# Substitutions in a minibinder against a DUF1993 protein

The binder covers a mostly helical surface of a DUF1993 domain-containing protein from Pseudomonadota. The surface centres on one target helix and extends over an adjacent loop and parts of neighbouring helices. All structures and binding changes described here are predictions of a computational model, not experimental observations.

Target sequence: MAFTIYDASIPMMVRMLQNLSSILDKAAAHAAAKGIQPATMIESSLAPDMFNLARQVQSAADAAKAGAARLSGEVPPSHADTETTFDELKGRIAKVIAYVESFTPEQINAGGERSITIPARGEPHVFKNGGDYLTQFLIPNFFFHVTTAYGLVRQQGVEIGKMTYLTGV

Starting sequence of the 87-residue minibinder: NAFFSPEARRNLRNLRRLLRRAEEALRMSPHLSPAQLAEGLRQIREAFESAVRRGGTDEATRDAKGSIRRVLAAAMSAGADSSSDDD

In silico complex, binder last:
Amino acid sequence: MAFTIYDASIPMMVRMLQNLSSILDKAAAHAAAKGIQPATMIESSLAPDMFNLARQVQSAADAAKAGAARLSGEVPPSHADTETTFDELKGRIAKVIAYVESFTPEQINAGGERSITIPARGEPHVFKNGGDYLTQFLIPNFFFHVTTAYGLVRQQGVEIGKMTYLTGV
Amino acid sequence: NAFFSPEARRNLRNLRRLLRRAEEALRMSPHLSPAQLAEGLRQIREAFESAVRRGGTDEATRDAKGSIRRVLAAAMSAGADSSSDDD
């Protein structure tokens, strides 16, 4: 049984999004225990020109959503960036998990031979096939946002570590 | 259940898991009115029941997954108001 585009994408992103939801639970519990306003944590960023925690979570979820849609040959649905609470961010994650899990492995694997175009400033960027899209853009981009979200939560003093990132506990 | 092949039982078990996730996701969608939520829940439940009536075949469950996906996409878009949501 060959390792497929599906095997390298959907189950992995779902697990990491579930772990991210667990990280948000721990962040919310920390804020409550310390009397920290959730907005202080949610609006934090590593630098003025970097996305805050809300945008990192939204971007990770959108990467998974767009990845599943593009690999399957569908147009990603819009998903407005309106969340301002931990519960709302978890709801966004839940919707994306259900959305990406609604594609069959065959639908995702069909993307391996398809040219994939993503929007970019100026000219659209074209990947010759789904494998190049997956390895050069989707995976690095998805993990950039999940890892940055983890780092922001950790920087705020929440008691999480690499095991939380890898397993959700 | 006893009347389904092992493959059909697996398909329906997987589809039921997706149904539960989709129901939870819809309930966590604050931009849906109560009427929109009720209709979304009705549609995804009907998609599941249709797959059961069709014997849990690969085609029936694929079609049900497509229906559930469309309801979820609509729920995502219901909150949209000119924002960009690409990567």
């Amino acid at each position: 049984m060959a390792f497929t585009i599906y095997d390298a994408s959907i189950p992995m992103m779902v697990r990491m999004l579930q772990n991210l939801s667990s990280i948000l639970d721990k962040a919310a519990a920390h804020a409550a225990a310390k009397g920290i306003q959730p907005a202080t944590m949610i609006e934090s960023s590593l630098a003025p020109d970097m996305f805050n925690l809300a945008r990192q979570v939204q971007s990770a979820a959108d990467a998974a959503k767009a990845g599943a849609a593009r690999l399957s040959g569908e147009v990603p649905p819009s998903h407005a960036d309106t969340e301002t609470t931990f519960d709302e961010l978890k709801g966004r994650i839940a919707k994306v998990i259900a959305y990406v899990e609604s594609f069959t492995p065959e639908q995702i694997n069909a993307g391996g031979e398809r040219s994939i175009t993503i929007p970019a400033r100026g000219e659209p960027h074209v990947f010759k096939n789904g494998g190049d899209y997956l390895t050069q853009f989707l995976i690095p981009n998805f993990f950039f946002h999940v890892t940055t979200a983890y780092g922001l939560v950790r920087q705020q003093g929440v008691e999480i570590g690499k095991m939380t990132y890898l397993t959700g506990v | 259940n006893a009347f389904f092949s092992p493959e059909a039982r697996r398909n329906l078990r997987n589809l039921r898991r997706l149904l539960r996730r989709a129901e939870e996701a819809l309930r966590m969608s604050p931009h849906l009115s109560p009427a929109q939520l009720a209709e979304g829940l009705r549609q995804i439940r009907e998609a599941f029941e249709s797959a059961v009536r069709r014997g849990g075949t690969d085609e029936a469950t694929r079609d049900a997954k497509g229906s559930i996906r469309r309801v979820l996409a609509a729920a995502m878009s219901a909150g949209a108001d000119s924002s960009s949501d690409d990567d």

In the starting model, the binder's first and third helices lie against the target helix running through K90 to S102. The third also reaches the target loop around P77, and the binder's acidic tail lies near target K65 and R70. Each round modifies the parent sequence, meaning the best design up to that point, and is compared with it.

## Round 1: H31L/G79I/D85Q

All three substitutions fall in binder loops. Binder H31 hydrogen-bonds to target T82, and binder G79 grazes target A80 and T82. Binder D85 forms a salt bridge with target K65 and hydrogen-bonds to the backbone of target S78 and H79.

H31L/G79I/D85Q yields a binder predicted to grip the target less firmly than the parent. Binder L31 and I79 make only glancing contacts, and Q85 has no stable partner, although binder P30 now meets target E88. The lost polar interactions may account for the decline, but the three effects cannot be separated. The parent is retained.

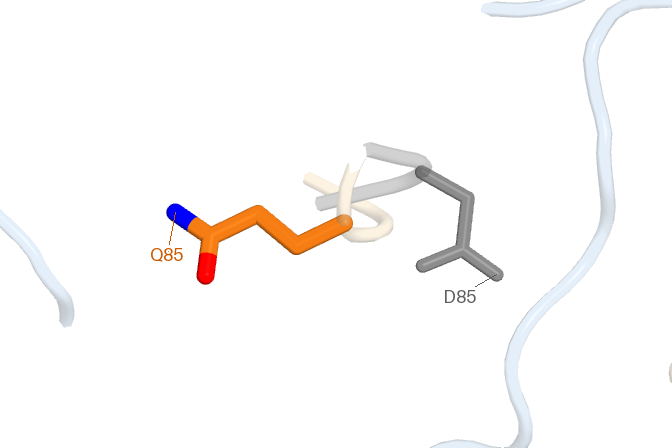
D85Q with the parent laid onto the new pose, old side chain gray and new orange; target residues, blue in these close-ups, are too distant to appear here. The close-ups each come from a single predicted structure, whose polar contacts are dashed; only those that persist from model to model count as bonds in the text.

## Round 2: A25E/M28D/A80L

In the binder's first helix, A25 rests against target A94 and K95, and M28 against target K90 and G91. Binder A80, in a loop, brushes target S78 and A80.

As far as predicted binding goes, A25E/M28D/A80L is strongly detrimental. The model finds no reliable bound arrangement, so new contacts cannot be assigned. Target G91 and A94 offer little polar side-chain chemistry, and pressing carboxylates against them is plausibly costly despite the nearby lysines. A80L may also contribute. The variant is discarded.

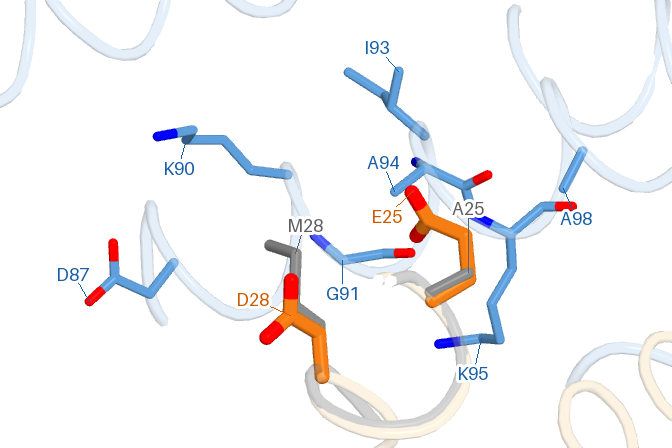
M28D and A25E superimposed on the parent pose, near target K90, G91, A94 and K95.

## Round 3: R21Y

Binder R21, in the first helix, lies against target I97 and E101 and forms a salt bridge with the latter.

For the R21Y variant, we would expect binding to be weaker than the parent's. The tyrosine contacts target A98 instead. Arginine probably suits this site because its aliphatic stem can cover the isoleucine while its charged tip pairs with the glutamate, a pairing unavailable to a neutral ring. R21 stays.

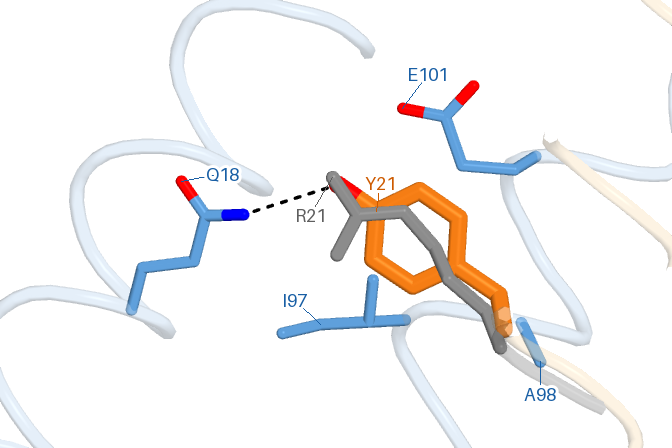
R21Y with target Q18, I97, A98 and E101.

## Round 4: L72Y

Binder L72 projects from the third helix onto target A98, on the central helix.

L72Y is a large predicted loss for binding, and the complex can no longer be modelled with confidence. A likely explanation is that the space between these helices accommodates leucine but not a long, rigid aromatic side chain with a polar tip. The parent is unchanged.

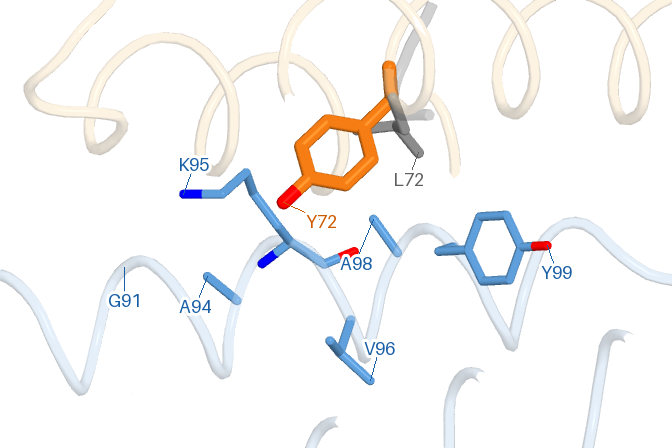
L72Y superimposed on the parent pose, near target A94, K95, A98 and Y99.

## Round 5: K65L

Binder K65, in the third helix, contacts target S102 at the end of the central helix.

K65L yields a binder that, in the model, holds the target less firmly than the parent. Leucine still meets target S102, but binder R62 loses its contact with target T104. This polar edge may favor a long, flexible, hydrophilic residue over a branched hydrophobic one. The lysine is kept.

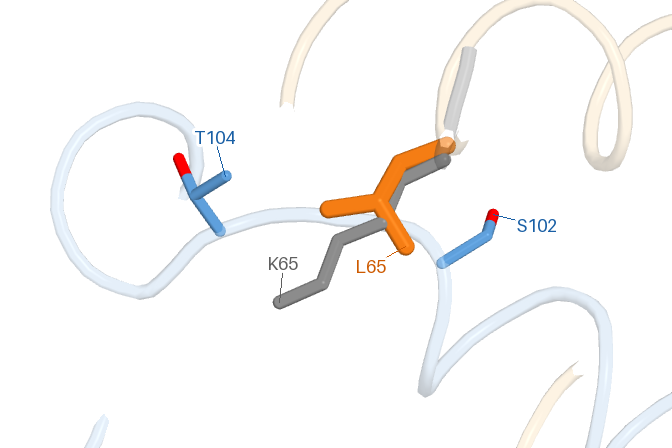
K65L with target S102 and T104.

## Round 6: S77E

Binder S77, in the third helix, only skims the target loop residues P77 and S78.

As far as binding the target goes, S77E is predicted to be beneficial. The glutamate sits more fully against both loop residues. No salt bridge appears, so added reach may matter more than charge, although glutamate's greater helix propensity could also help. The S77E variant becomes the parent.

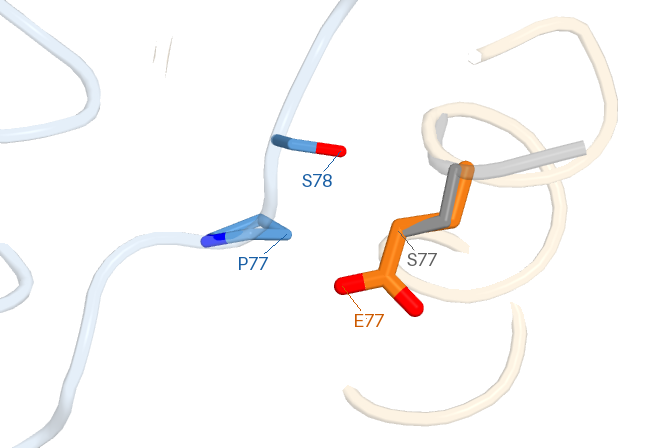
S77E with target P77 and S78.

## Round 7: D85E

In the current parent's model, the binder's tail has shifted, placing D85 near the like-charged target D81.

For the D85E variant, expected binding is on par with the parent's. The longer glutamate has no consistent target contact. It may escape some repulsion, but it gains no partner, and the substitution is not carried forward.

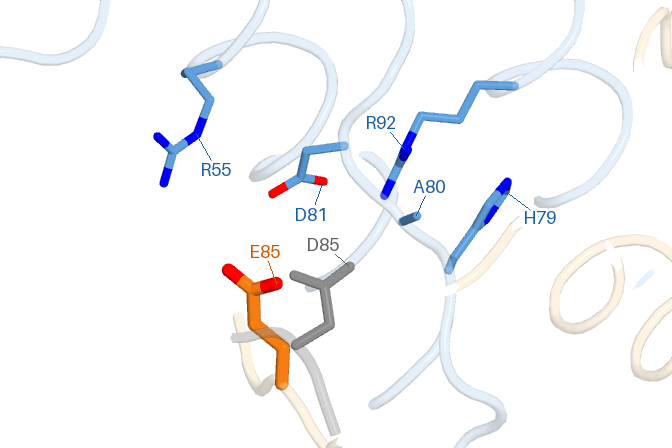
D85E with target R55, H79, A80, D81 and R92.

## Round 8: L72K/A73K

These adjacent residues belong to the binder's third helix. L72 touches target A98, and A73 touches target P77.

L72K/A73K is a major loss for computed binding, leaving no trustworthy pose. Both lysines would bring charge to nonpolar contacts, and the one at position 73 would also need much more room than alanine. Either could be responsible. Neither is retained.

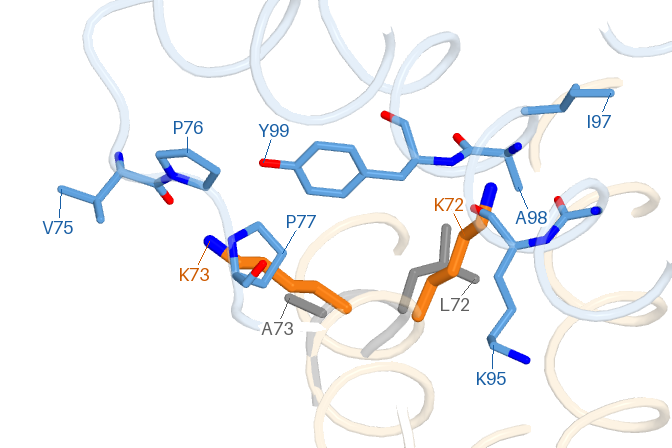
L72K and A73K superimposed on the parent pose, near target P77, K95, A98 and Y99.

## Round 9: P30H/S67A/D85E

Neither binder P30, in the loop after the first helix, nor binder S67, in the third helix, has a persistent target contact. Binder D85 remains close to target D81.

P30H/S67A/D85E yields a binder predicted to grip the target more firmly than the parent. Binder H30 lies against target E88, while binder E85 forms a salt bridge with target R70 and touches target P119. Binder A67 makes no steady contact but may stabilize its helix. Because D85E alone is neutral in round 7, the gain probably involves the other substitutions or the combination. All three enter the parent.

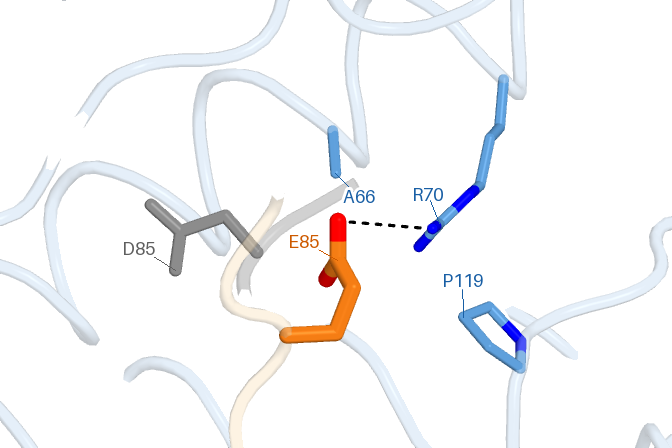
D85E with the previous binder laid onto the new pose, near target A66, R70 and P119.

## Round 10: A25L/R62Q

Binder A25 faces target A94 and K95 from the first helix. Binder R62, in the third helix, contacts target T104.

In terms of modelled binding, A25L/R62Q is highly detrimental, and no dependable complex emerges. Both variants that enlarge position 25, with glutamate or leucine, fare poorly, suggesting that the helices approach too closely there for a bigger side chain. Neither tests that position alone, however, and R62Q may share the cost. The parent stands.

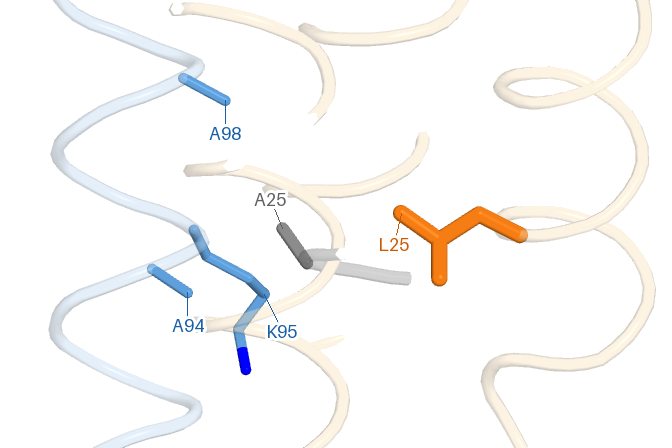
A25L superimposed on the parent pose, near target A94, K95 and A98.

## Round 11: E77A/D87S

Binder E77 lies against target P77 and S78. The binder's terminal D87 only grazes target N141 in this parent.

For the E77A/D87S variant, we would expect binding about equal to the parent's. Binder A77 keeps a faint contact with target S78, and binder S87 brushes target F137. Unless the two effects cancel, the glutamate's loop contact is dispensable here. Helix propensity, which alanine also supplies, may therefore better explain round 6. The parent keeps E77 and D87.

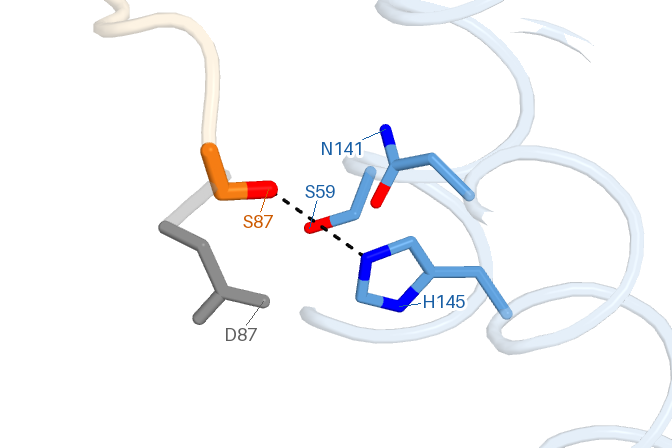
D87S with target S59, N141 and H145.

## Round 12: L72S

Binder L72 now contacts both A98 and Y99 on the target's central helix.

L72S is a predicted loss for binding. Serine retains the contact with target Y99 but not A98, and binder S29 loses its hydrogen bond to target K95. A small polar residue probably underfills this nonpolar site, which also appears unsuited to bulky tyrosine. The substitution is dropped.

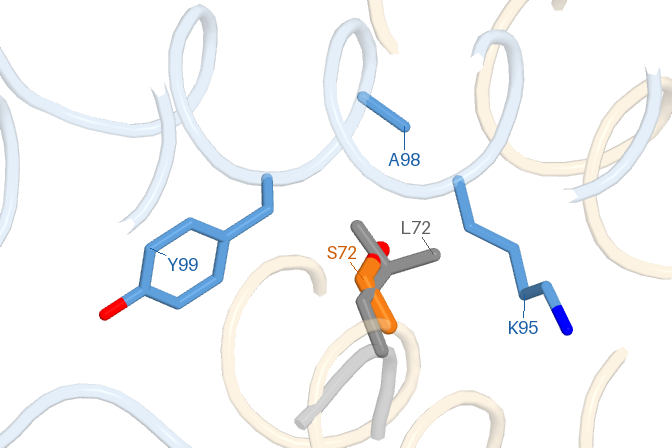
L72S with target K95, A98 and Y99.

## Round 13: H31D/L72M

Binder H31, in the loop after the first helix, makes marginal contact with target K95. Binder L72 rests on target A98 and Y99.

H31D/L72M yields a binder with a firmer predicted grip than the parent's. Binder M72 preserves both contacts, while binder D31 only skims target T82. Binder H30 gains a hydrogen bond to target T82 and a contact with target E83, and binder S29 now leans on target K95 instead of hydrogen-bonding to it. Flexible, nonpolar methionine may fit its site well, and the loop may be better seated, but neither substitution can be credited alone. Both are carried forward.

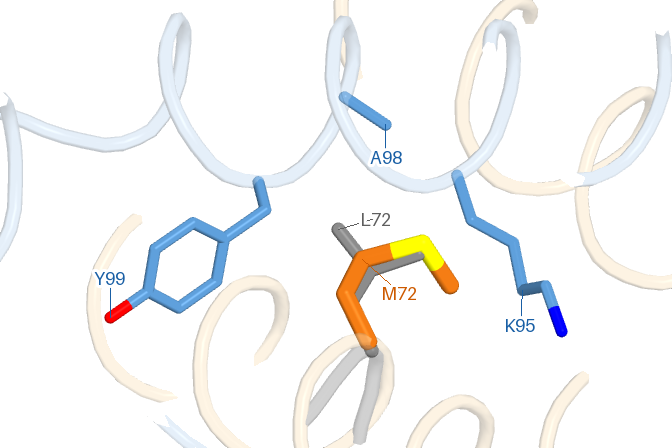
L72M with target K95, A98 and Y99.

## Round 14: S29W/A80Y

Both positions are in binder loops. S29 contacts target K95, and binder A80 lightly touches target A80.

As far as binding goes, the model finds S29W/A80Y strongly detrimental. Binder W29 still meets target K95, binder Y80 has no stable partner, and binder H30 loses its contact with target E83. The large rings may disturb the loops, but these modest contact changes do not explain the size of the decline. The parent is retained.

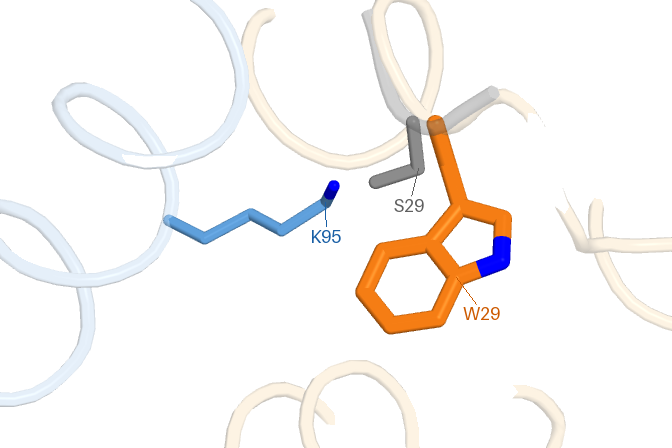
S29W with target K95.

## Round 15: R69L/M72A/D87S

Binder R69, in the third helix, forms a salt bridge with target E74, hydrogen-bonds to the side chain and backbone of target S102, and lies against target Y99 and F103. Binder M72 covers target A98 and Y99. In this parent, binder D87 pairs with target R70, hydrogen-bonds to target Y133 and touches target F137.

For the R69L/M72A/D87S variant, expected binding is much weaker than the parent's, and no credible pose is found. Leucine cannot reproduce arginine's polar network, alanine likely underfills position 72, and serine removes a charge from the tail. The individual costs are unresolved, and none of the substitutions is kept.

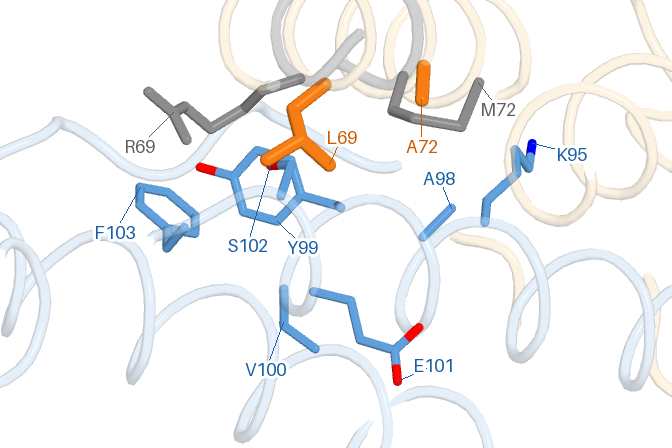
R69L and M72A superimposed on the parent pose, near target A98, Y99, S102 and F103.

## The resulting design

The best design is the round 13 variant, which carries P30H/H31D/S67A/L72M/S77E/D85E relative to the start. It has a confidently modelled interface and is predicted to bind far better than the starting design.

Final sequence: NAFFSPEARRNLRNLRRLLRRAEEALRMSHDLSPAQLAEGLRQIREAFESAVRRGGTDEATRDAKGAIRRVMAAAMEAGADSSSEDD

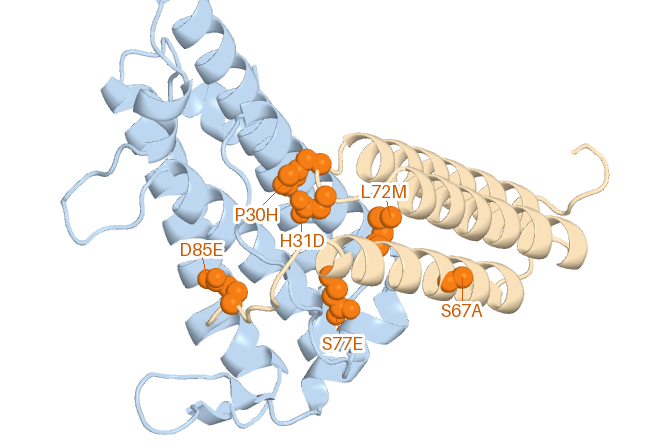
The final complex, with the target in pale blue, the binder in pale orange and the side chains that differ from the start as orange spheres.

## What the target favors

The predictions favor two binder helices fitted closely against the target's central helix, with nonpolar contacts in the middle and polar side chains at the edges. Binder position 72 suits leucine or methionine against target A98 and Y99, whereas tyrosine is too costly and serine also weakens predicted binding. Binder L18 and M76 supply further hydrophobic contact in the models but are untested. Small residues at binder positions 25 and 73 and methionine at 28 appear preferable, though that evidence comes from combined substitutions.

At the edges, the models favor binder R21 paired with target E101, and lysine over leucine at binder position 65. Binder R69 appears to anchor target E74 and S102, although it is never changed alone. Binder position 77 does better with glutamate than serine and seems to tolerate alanine. The favored binder loop has H30 against target T82, E83 and E88. The acidic tail can reach target R70, but its contacts shift between models and are a less secure basis for design.

The changes to avoid, according to these predictions, are added bulk or charge where the helices meet, removal of the arginines' polar interactions, and large aromatic residues placed together at binder loop positions 29 and 80.